Scientist: The target is a UxaA family hydrolase from Gilvimarinus. Its site is mostly loops with some strand, mixing hydrophobic and polar side chains. The binder is a nanobody, numbered sequentially rather than by an antibody scheme.

Target sequence: MTSLAGPLQLLLLHPADNVLISVQNLCAGTKVEVEGLCYQMVEPIPVGYKVARFDLSVGTKIMRYGVPIGSLFHPVKAGGLVHLHNLQSDYLASHTRQSVIQQNPYRSNSGE

Starting nanobody: EVQLVESGGGLVQAGGSLRLSCVASGIGANIYAMAWYRQPPGNERDWVATIRGSKTYYADSVKGRFTVSRDNAKNTLYLQMNSLEPEDTATYYCWDLIKGIWGQGTLVTVSS

A model of the two together, with the target as the first chain:
């Protein structure tokens, strides 16, 4: 029998969110009910971190409190951690252009 | 910039009561989704209570003794603590679940 939620473990901040916020450290395998849906943590989740509300594919915009905060570059199952290992800021395009502009001084010496 | 400042801690005998306050200030401050945590001496920070919108949630150890509430006009979160026990001795922190911001804490000492 799935135990009814005792103390609060995950919180949905906004109906449009595709992540939940942990309010406690959660072990892998912990079962949690949020708003009538059951989740099983697929990995350890530290307090204050984001947990996938659904199975989410690469490229999905992550919504937190109704605001897009980035996009996945790895897929994640419901109950999985959403953090820097699979979530990137949509700001990266500027960084890529800067990398192309930078010249390696050491590289230009010997071949020419 | 949002800041959280807790107050109302102090020394109280077992069976007594205290009311803690957490004032949220700064541009964009709101108290829609807030939580109380406590850190007993030499231990990790434990979840105490959460308020999100009109819903409240409590750790089993404090149910029936503690009440979380807020005053939106003052941007102030409250924790009413009744029937205090020595095990309630801790530094109490408020946490803004939306902005991910912690207060500085207020010490509560319950003597037997």
């Amino acid at each position: 029998m799935t135990s009814l939620a005792g103390p609060l473990q995950l919180l949905l901040l906004h109906p449009a969110d595709n992540v939940l916020i942990s309010v406690q450290n959660l072990c892998a395998g912990t079962k949690v009910e949020v708003e009538g849906l059951c989740y099983q943590m697929v990995e350890p989740i530290p307090v204050g971190y984001k947990v996938a509300r659904f199975d989410l594919s690469v490229g999905t915009k992550i919504m937190r409190y109704g605001v897009p905060i980035g996009s996945l570059f790895h897929p994640v199952k419901a109950g999985g951690l959403v953090h820097l290992h699979n979530l990137q800021s949509d700001y990266l395009a500027s960084h890529t252009r800067q990398s192309v502009i930078q010249q390696n001084p050491y590289r230009s010496n010997s071949g020419e | 910039e949002v800041q959280l400042v807790e107050s109302g801690g102090g020394l109280v005998q077992a069976g007594g009561s205290l009311r803690l306050s957490c004032v949220a200030s700064g541009i964009g401050a709101n108290i829609y989704a807030m939580a109380w945590y406590r850190q007993p001496p030499g231990n990790e920070r434990d979840w105490v209570a959460t308020i999100r919108g009109s819903k409240t949630y409590y750790a089993d150890s404090v149910k029936g003794r503690f009440t979380v509430s807020r005053d939106n006009a003052k941007n102030t979160l409250y924790l009413q603590m009744n029937s205090l026990e020595p095990e309630d001795t801790a530094t109490y922190y408020c946490w803004d679940l939306i902005k991910g911001i912690w207060g500085q804490g207020t010490l509560v000492t319950v003597s037997s």

How should I read the outcomes?

Colleague: All structures and binding effects here are computed predictions, not measurements. Each design is made from, and compared with, the best so far: the incumbent.

Scientist: What does R52W do in the binder's CDR2 loop?

Colleague: It is expected to hurt. A large aromatic replaces a positive charge, but neither version has a reliable pose, so contacts cannot say why.

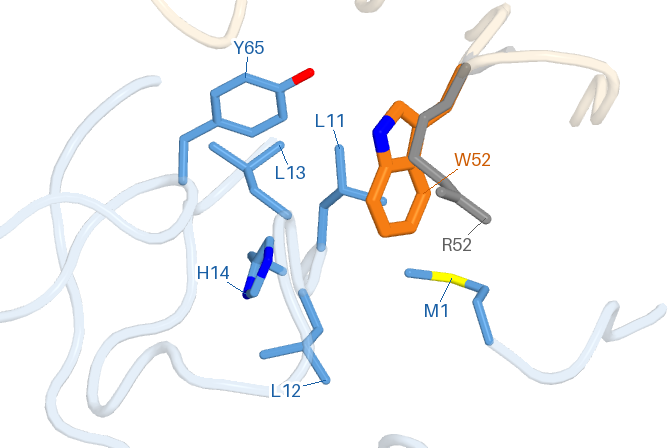
R52W near target Leu11, Leu12 and Leu13, with the old side chain gray, the new one orange and target residues blue. Each close-up shows one of several predicted models, with close polar atoms joined by dashes; some don't hold up in repeat predictions, and the text doesn't count them.

Scientist: And W95T, in CDR3?

Colleague: That design is less likely to bind, by the model. A bulky ring becomes a small polar group, again without a dependable pose to interpret.

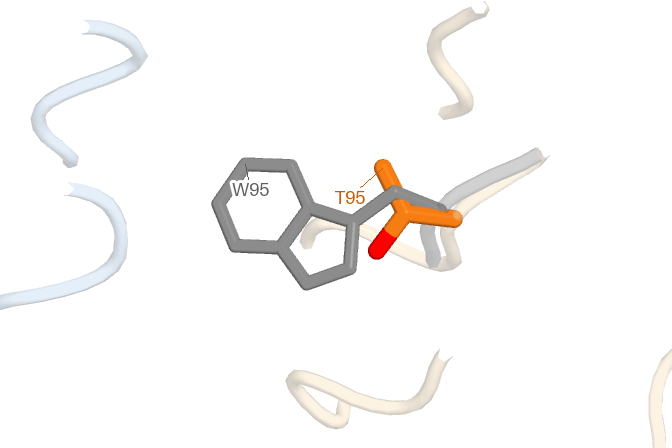
W95T, with no target residue close enough to draw.

Scientist: What about Y32R, in CDR1?

Colleague: A weaker binder is expected. It trades an aromatic ring for a charge, and its placement remains uncertain. The starting design is still the incumbent.

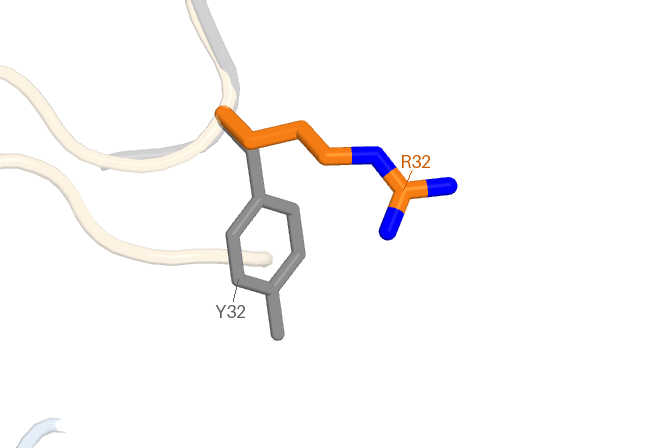
Y32R, with no target residue within drawing range.

Scientist: Suppose Y58E in CDR2 comes with G100E in CDR3?

Colleague: The pair is expected to help greatly, and this becomes the incumbent. A credible pose appears, with binder Glu100 lying against target Arg64 and forming a salt bridge that glycine cannot offer. Binder Glu58 makes no consistent contact. That suggests Glu100 matters more, though the changes are not separated.

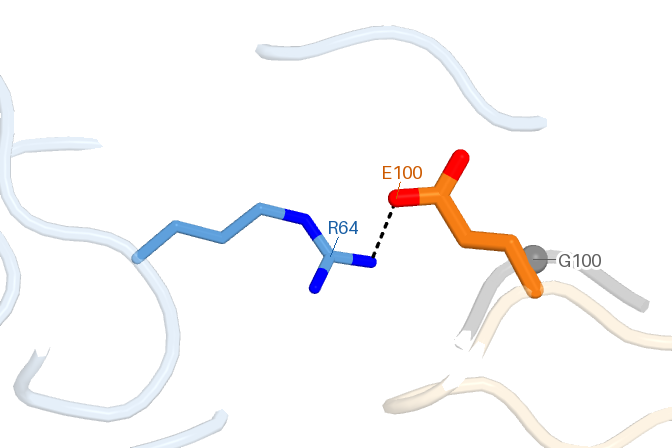
G100E beside target Arg64.

Scientist: How about A33F in CDR1 with A59Y in CDR2?

Colleague: Binding is far less likely, by the model. Binder Ala33 grazes target Leu13, while binder Ala59 has no lasting contact. With both enlarged, the pose becomes unreliable. Phenylalanine may crowd the interface, but either change could be responsible.

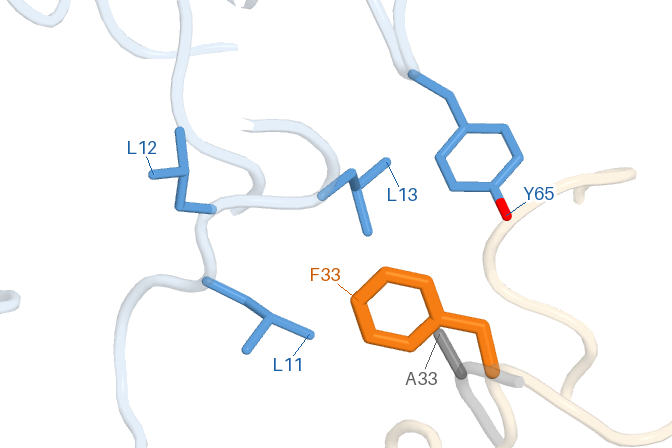
A33F near target Leu11, Leu12, Leu13 and Tyr65.

Scientist: And A59M with I98Q, in CDR3?

Colleague: They are expected to hurt badly. Binder Ile98 rests against target Tyr65 and hydrogen-bonds through its backbone to target Arg64; the variant has no trustworthy pose. Polar glutamine may suit that ring poorly, although Met59 could contribute.

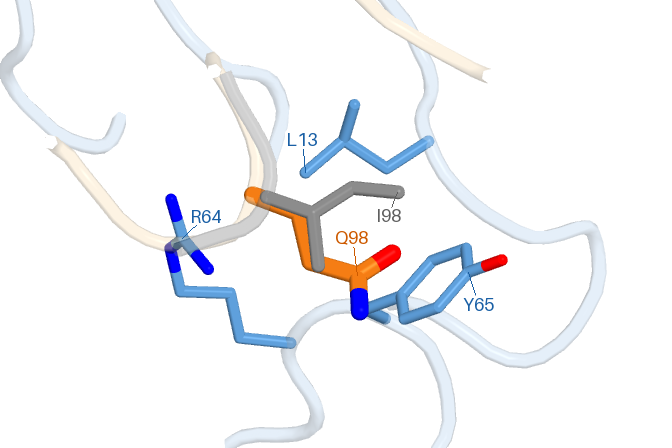
I98Q with target Leu13, Arg64 and Tyr65.

Scientist: What does R52M do alone?

Colleague: Little difference is predicted, so the incumbent stays. Binder Arg52 contacts target Leu11 and hydrogen-bonds to the backbone of target Leu12. In a shifted pose, methionine lacks that bond but touches target Leu11, Leu12 and Leu13. Hydrophobic packing plausibly offsets the loss.

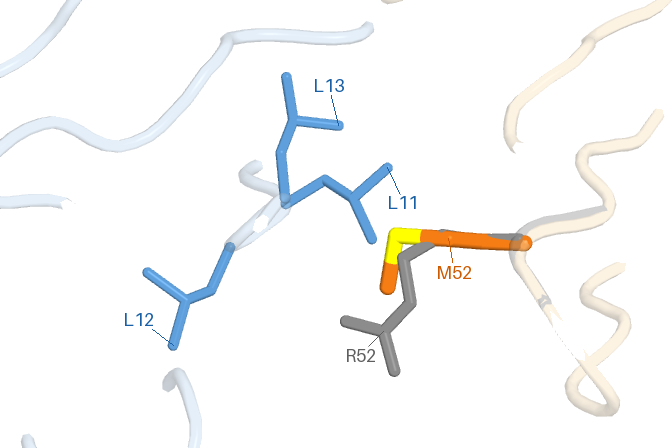
R52M beside target Leu11, Leu12 and Leu13.

Scientist: What happens with K55R, in CDR2, plus E100G?

Colleague: This is expected to be a much weaker binder, and no clear pose remains. Binder Lys55 only brushes target Glu35, and arginine keeps its charge. Glycine removes the salt bridge to target Arg64, the likelier cause.

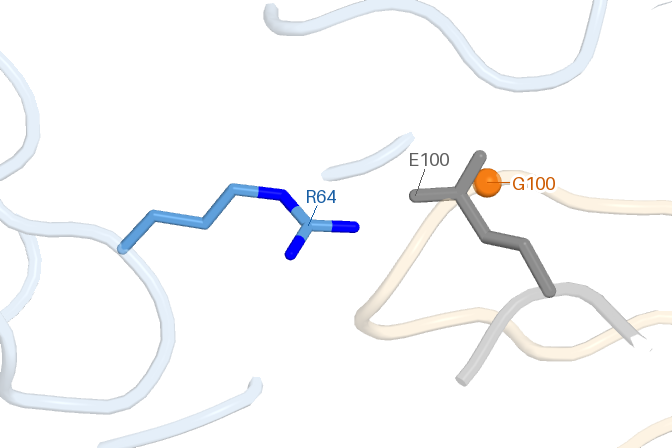
E100G near target Arg64.

Scientist: And R52L with I98F?

Colleague: By the model, binding becomes far less likely. Leucine cannot make arginine's side-chain hydrogen bond to target Leu12, and phenylalanine may be too bulky beside target Tyr65. Without a reliable pose, both explanations are tentative.

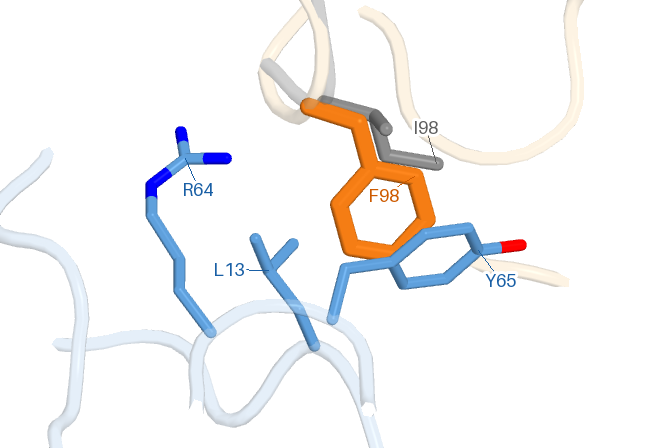
I98F with target Leu13, Arg64 and Tyr65.

Scientist: What about R52N with I98Y?

Colleague: These too are expected to hurt greatly, leaving the pose unresolved. Short, polar asparagine may lose the packing against target Leu11, while tyrosine puts another large ring at binder position 98. Their effects cannot be separated.

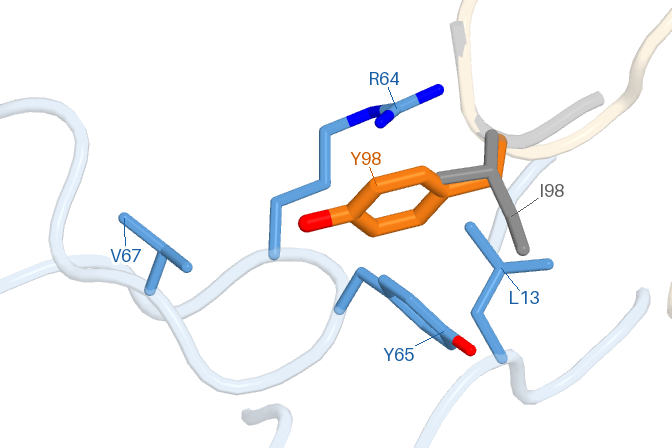
I98Y with target Leu13, Arg64, Tyr65 and Val67.

Scientist: How does L97Y, in CDR3, fare?

Colleague: It is expected to give a stronger binder, and it is carried forward. Binder Leu97 offers a backbone hydrogen bond to target Arg64. Tyrosine keeps this and adds contact with target Leu11 and Val23. The pose shifts, also bringing the binder's framework Trp47 against Val23. The broad ring probably covers this hydrophobic patch more fully.

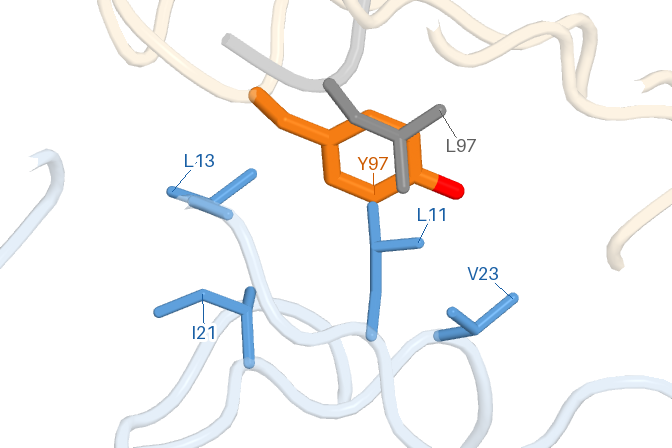
L97Y among target Leu11, Leu13, Ile21 and Val23.

Scientist: What does I98M do to that incumbent?

Colleague: Predicted binding is about level, so it is not kept. Methionine retains the contacts with target Arg64 and Tyr65 but loses Leu13. As the pose moves, binder Tyr97 loses its hydrogen bond, binder Trp95 meets target Gly48, and binder Glu100 gains a salt bridge to target Lys50. These may cancel out.

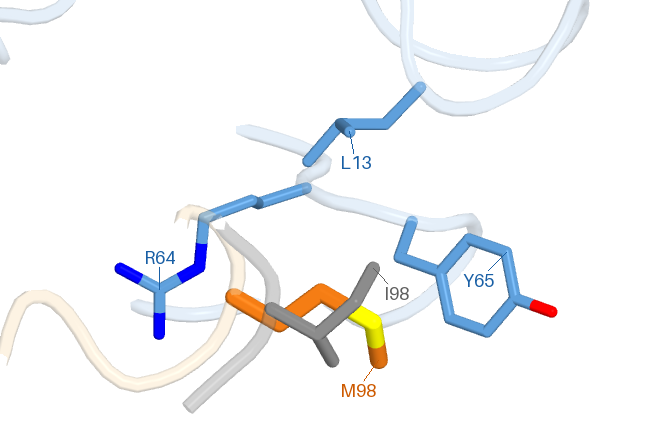
I98M beside target Leu13, Arg64 and Tyr65.

Scientist: And Y32R together with I98V?

Colleague: The combination is expected to hurt. Both positions still touch target Tyr65, and the shifted pose adds contact between binder Tyr97 and target Leu13. The smaller valine no longer reaches Leu13, but methionine loses that contact without penalty, so it is an incomplete explanation.

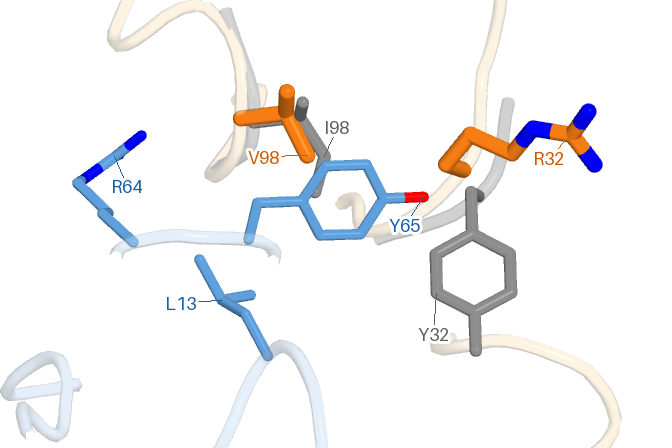
I98V and Y32R with target Leu13, Arg64 and Tyr65.

Scientist: What about Y57L, in CDR2?

Colleague: A far weaker binder is expected. Either side chain contacts target Leu8, but the pose shifts and binder Trp47 loses target Gln24. The tyrosine ring may help orient the binder, though these modest differences hardly explain so large a drop.

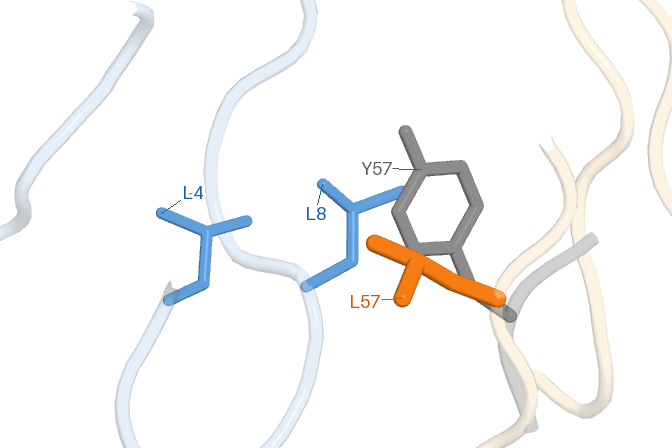
Y57L near target Leu4 and Leu8.

Scientist: Suppose Y32L is paired with Y97L?

Colleague: That design is much less likely to bind, by the model, and has no dependable pose. It removes the ring against target Tyr65 and the ring against target Leu11 and Val23. Undoing L97Y probably accounts for some of the loss.

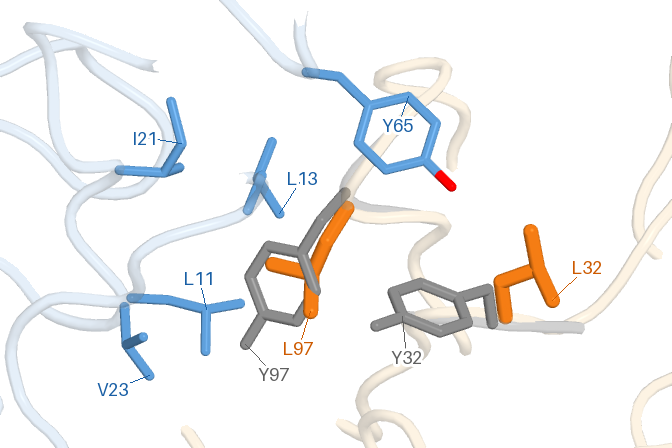
Y97L and Y32L with target Leu11, Leu13, Ile21, Val23 and Tyr65.

Scientist: And Y32R alone, on this incumbent?

Colleague: It is expected to be roughly neutral and is not adopted. Arginine still lies against target Tyr65 and adds a hydrogen bond to it in a shifted pose. This points to valine, alone or with arginine, as the trouble in the Y32R and I98V pair.

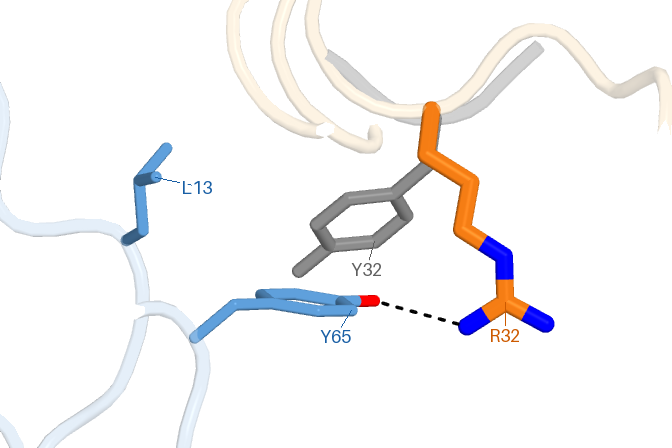
Y32R beside target Leu13 and Tyr65.

Scientist: How about A33V with E100G?

Colleague: They are expected to hurt severely. Binder Val33 only skims target Leu11 and Leu13, while glycine gives up both packing and charge pairing with target Arg64. The pose moves, and binder Tyr32 leaves target Tyr65. The missing glutamate is again the likely cause, though not isolated.

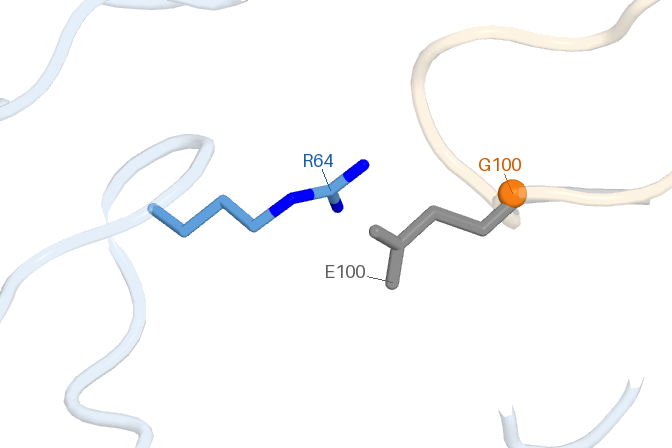
E100G with target Arg64.

Scientist: What does Y32V do?

Colleague: Binding is about as likely as before, by the model, and the incumbent stands. Valine keeps the contact with target Tyr65, which apparently needs no aromatic partner here.

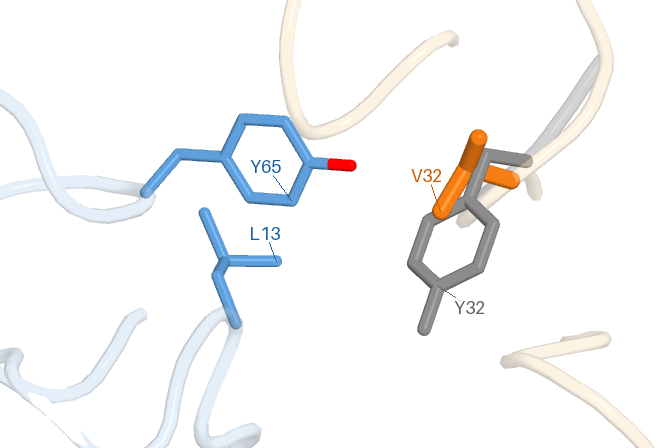
Y32V near target Leu13 and Tyr65.

Scientist: And I31L, in CDR1, with R52M?

Colleague: Together they are expected to help, giving a new incumbent. In a shifted pose, binder Met52 keeps target Leu11 and exchanges the hydrogen bond to Leu12 for contact with Leu13, a sensible setting for a flexible hydrophobic chain. Binder position 31 has no persistent contact before or after. Since R52M alone is neutral in an earlier design, the gain may depend on Leu31 or on the presence of Tyr97.

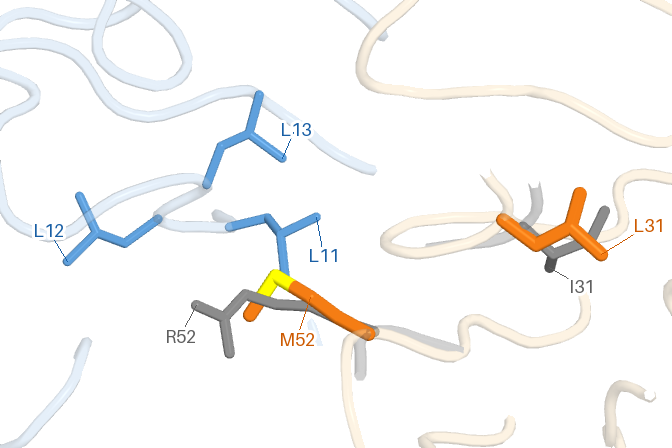
R52M and I31L with target Leu11, Leu12 and Leu13.

Scientist: Which design is best overall?

Colleague: That last one, carrying I31L, R52M, Y58E, L97Y and G100E. Its interface is confidently predicted, and it is expected to be a far stronger binder than the start.

Final nanobody: EVQLVESGGGLVQAGGSLRLSCVASGIGANLYAMAWYRQPPGNERDWVATIMGSKTYEADSVKGRFTVSRDNAKNTLYLQMNSLEPEDTATYYCWDYIKEIWGQGTLVTVSS

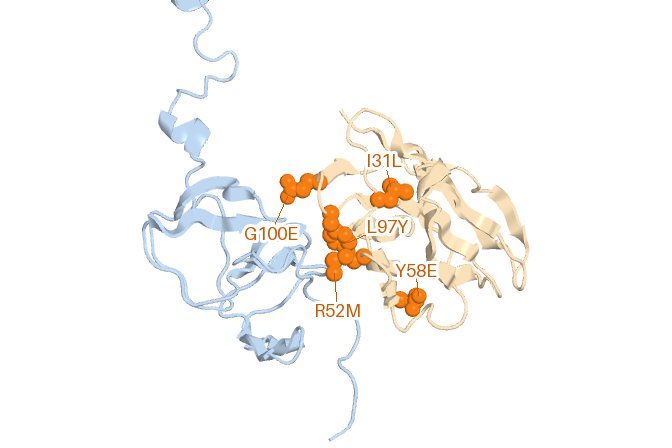
The whole final complex, with the target pale blue, the binder pale orange and side chains that differ from the start as orange spheres.

Scientist: So what does this target want from a binder?

Colleague: The predictions favor hydrophobic coverage beside a charge pair. In the binder's CDR3, acidic Glu100 pairs with target Arg64, which also hydrogen-bonds to the backbones of binder residues 97 and 98. Position 97 favors tyrosine over leucine against target Leu11 and Val23, and position 98 suits isoleucine or methionine against target Tyr65. Binder position 32, also against Tyr65, accepts tyrosine, arginine or valine once the interface is established.

Elsewhere, binder Met52 covers target Leu11 and Leu13, while binder Thr50 and Tyr57 meet target Leu8. Framework aromatics take part too: Trp47 contacts target Pro7, Leu8, Val23 and Gln24, and Tyr37 touches target Val47 and hydrogen-bonds to the Val23 backbone.

The predictions argue against leucine at binder position 57. Less certainly, because the evidence comes from paired changes, they disfavor losing Glu100, enlarging Ala33, or putting glutamine, valine or an aromatic at position 98.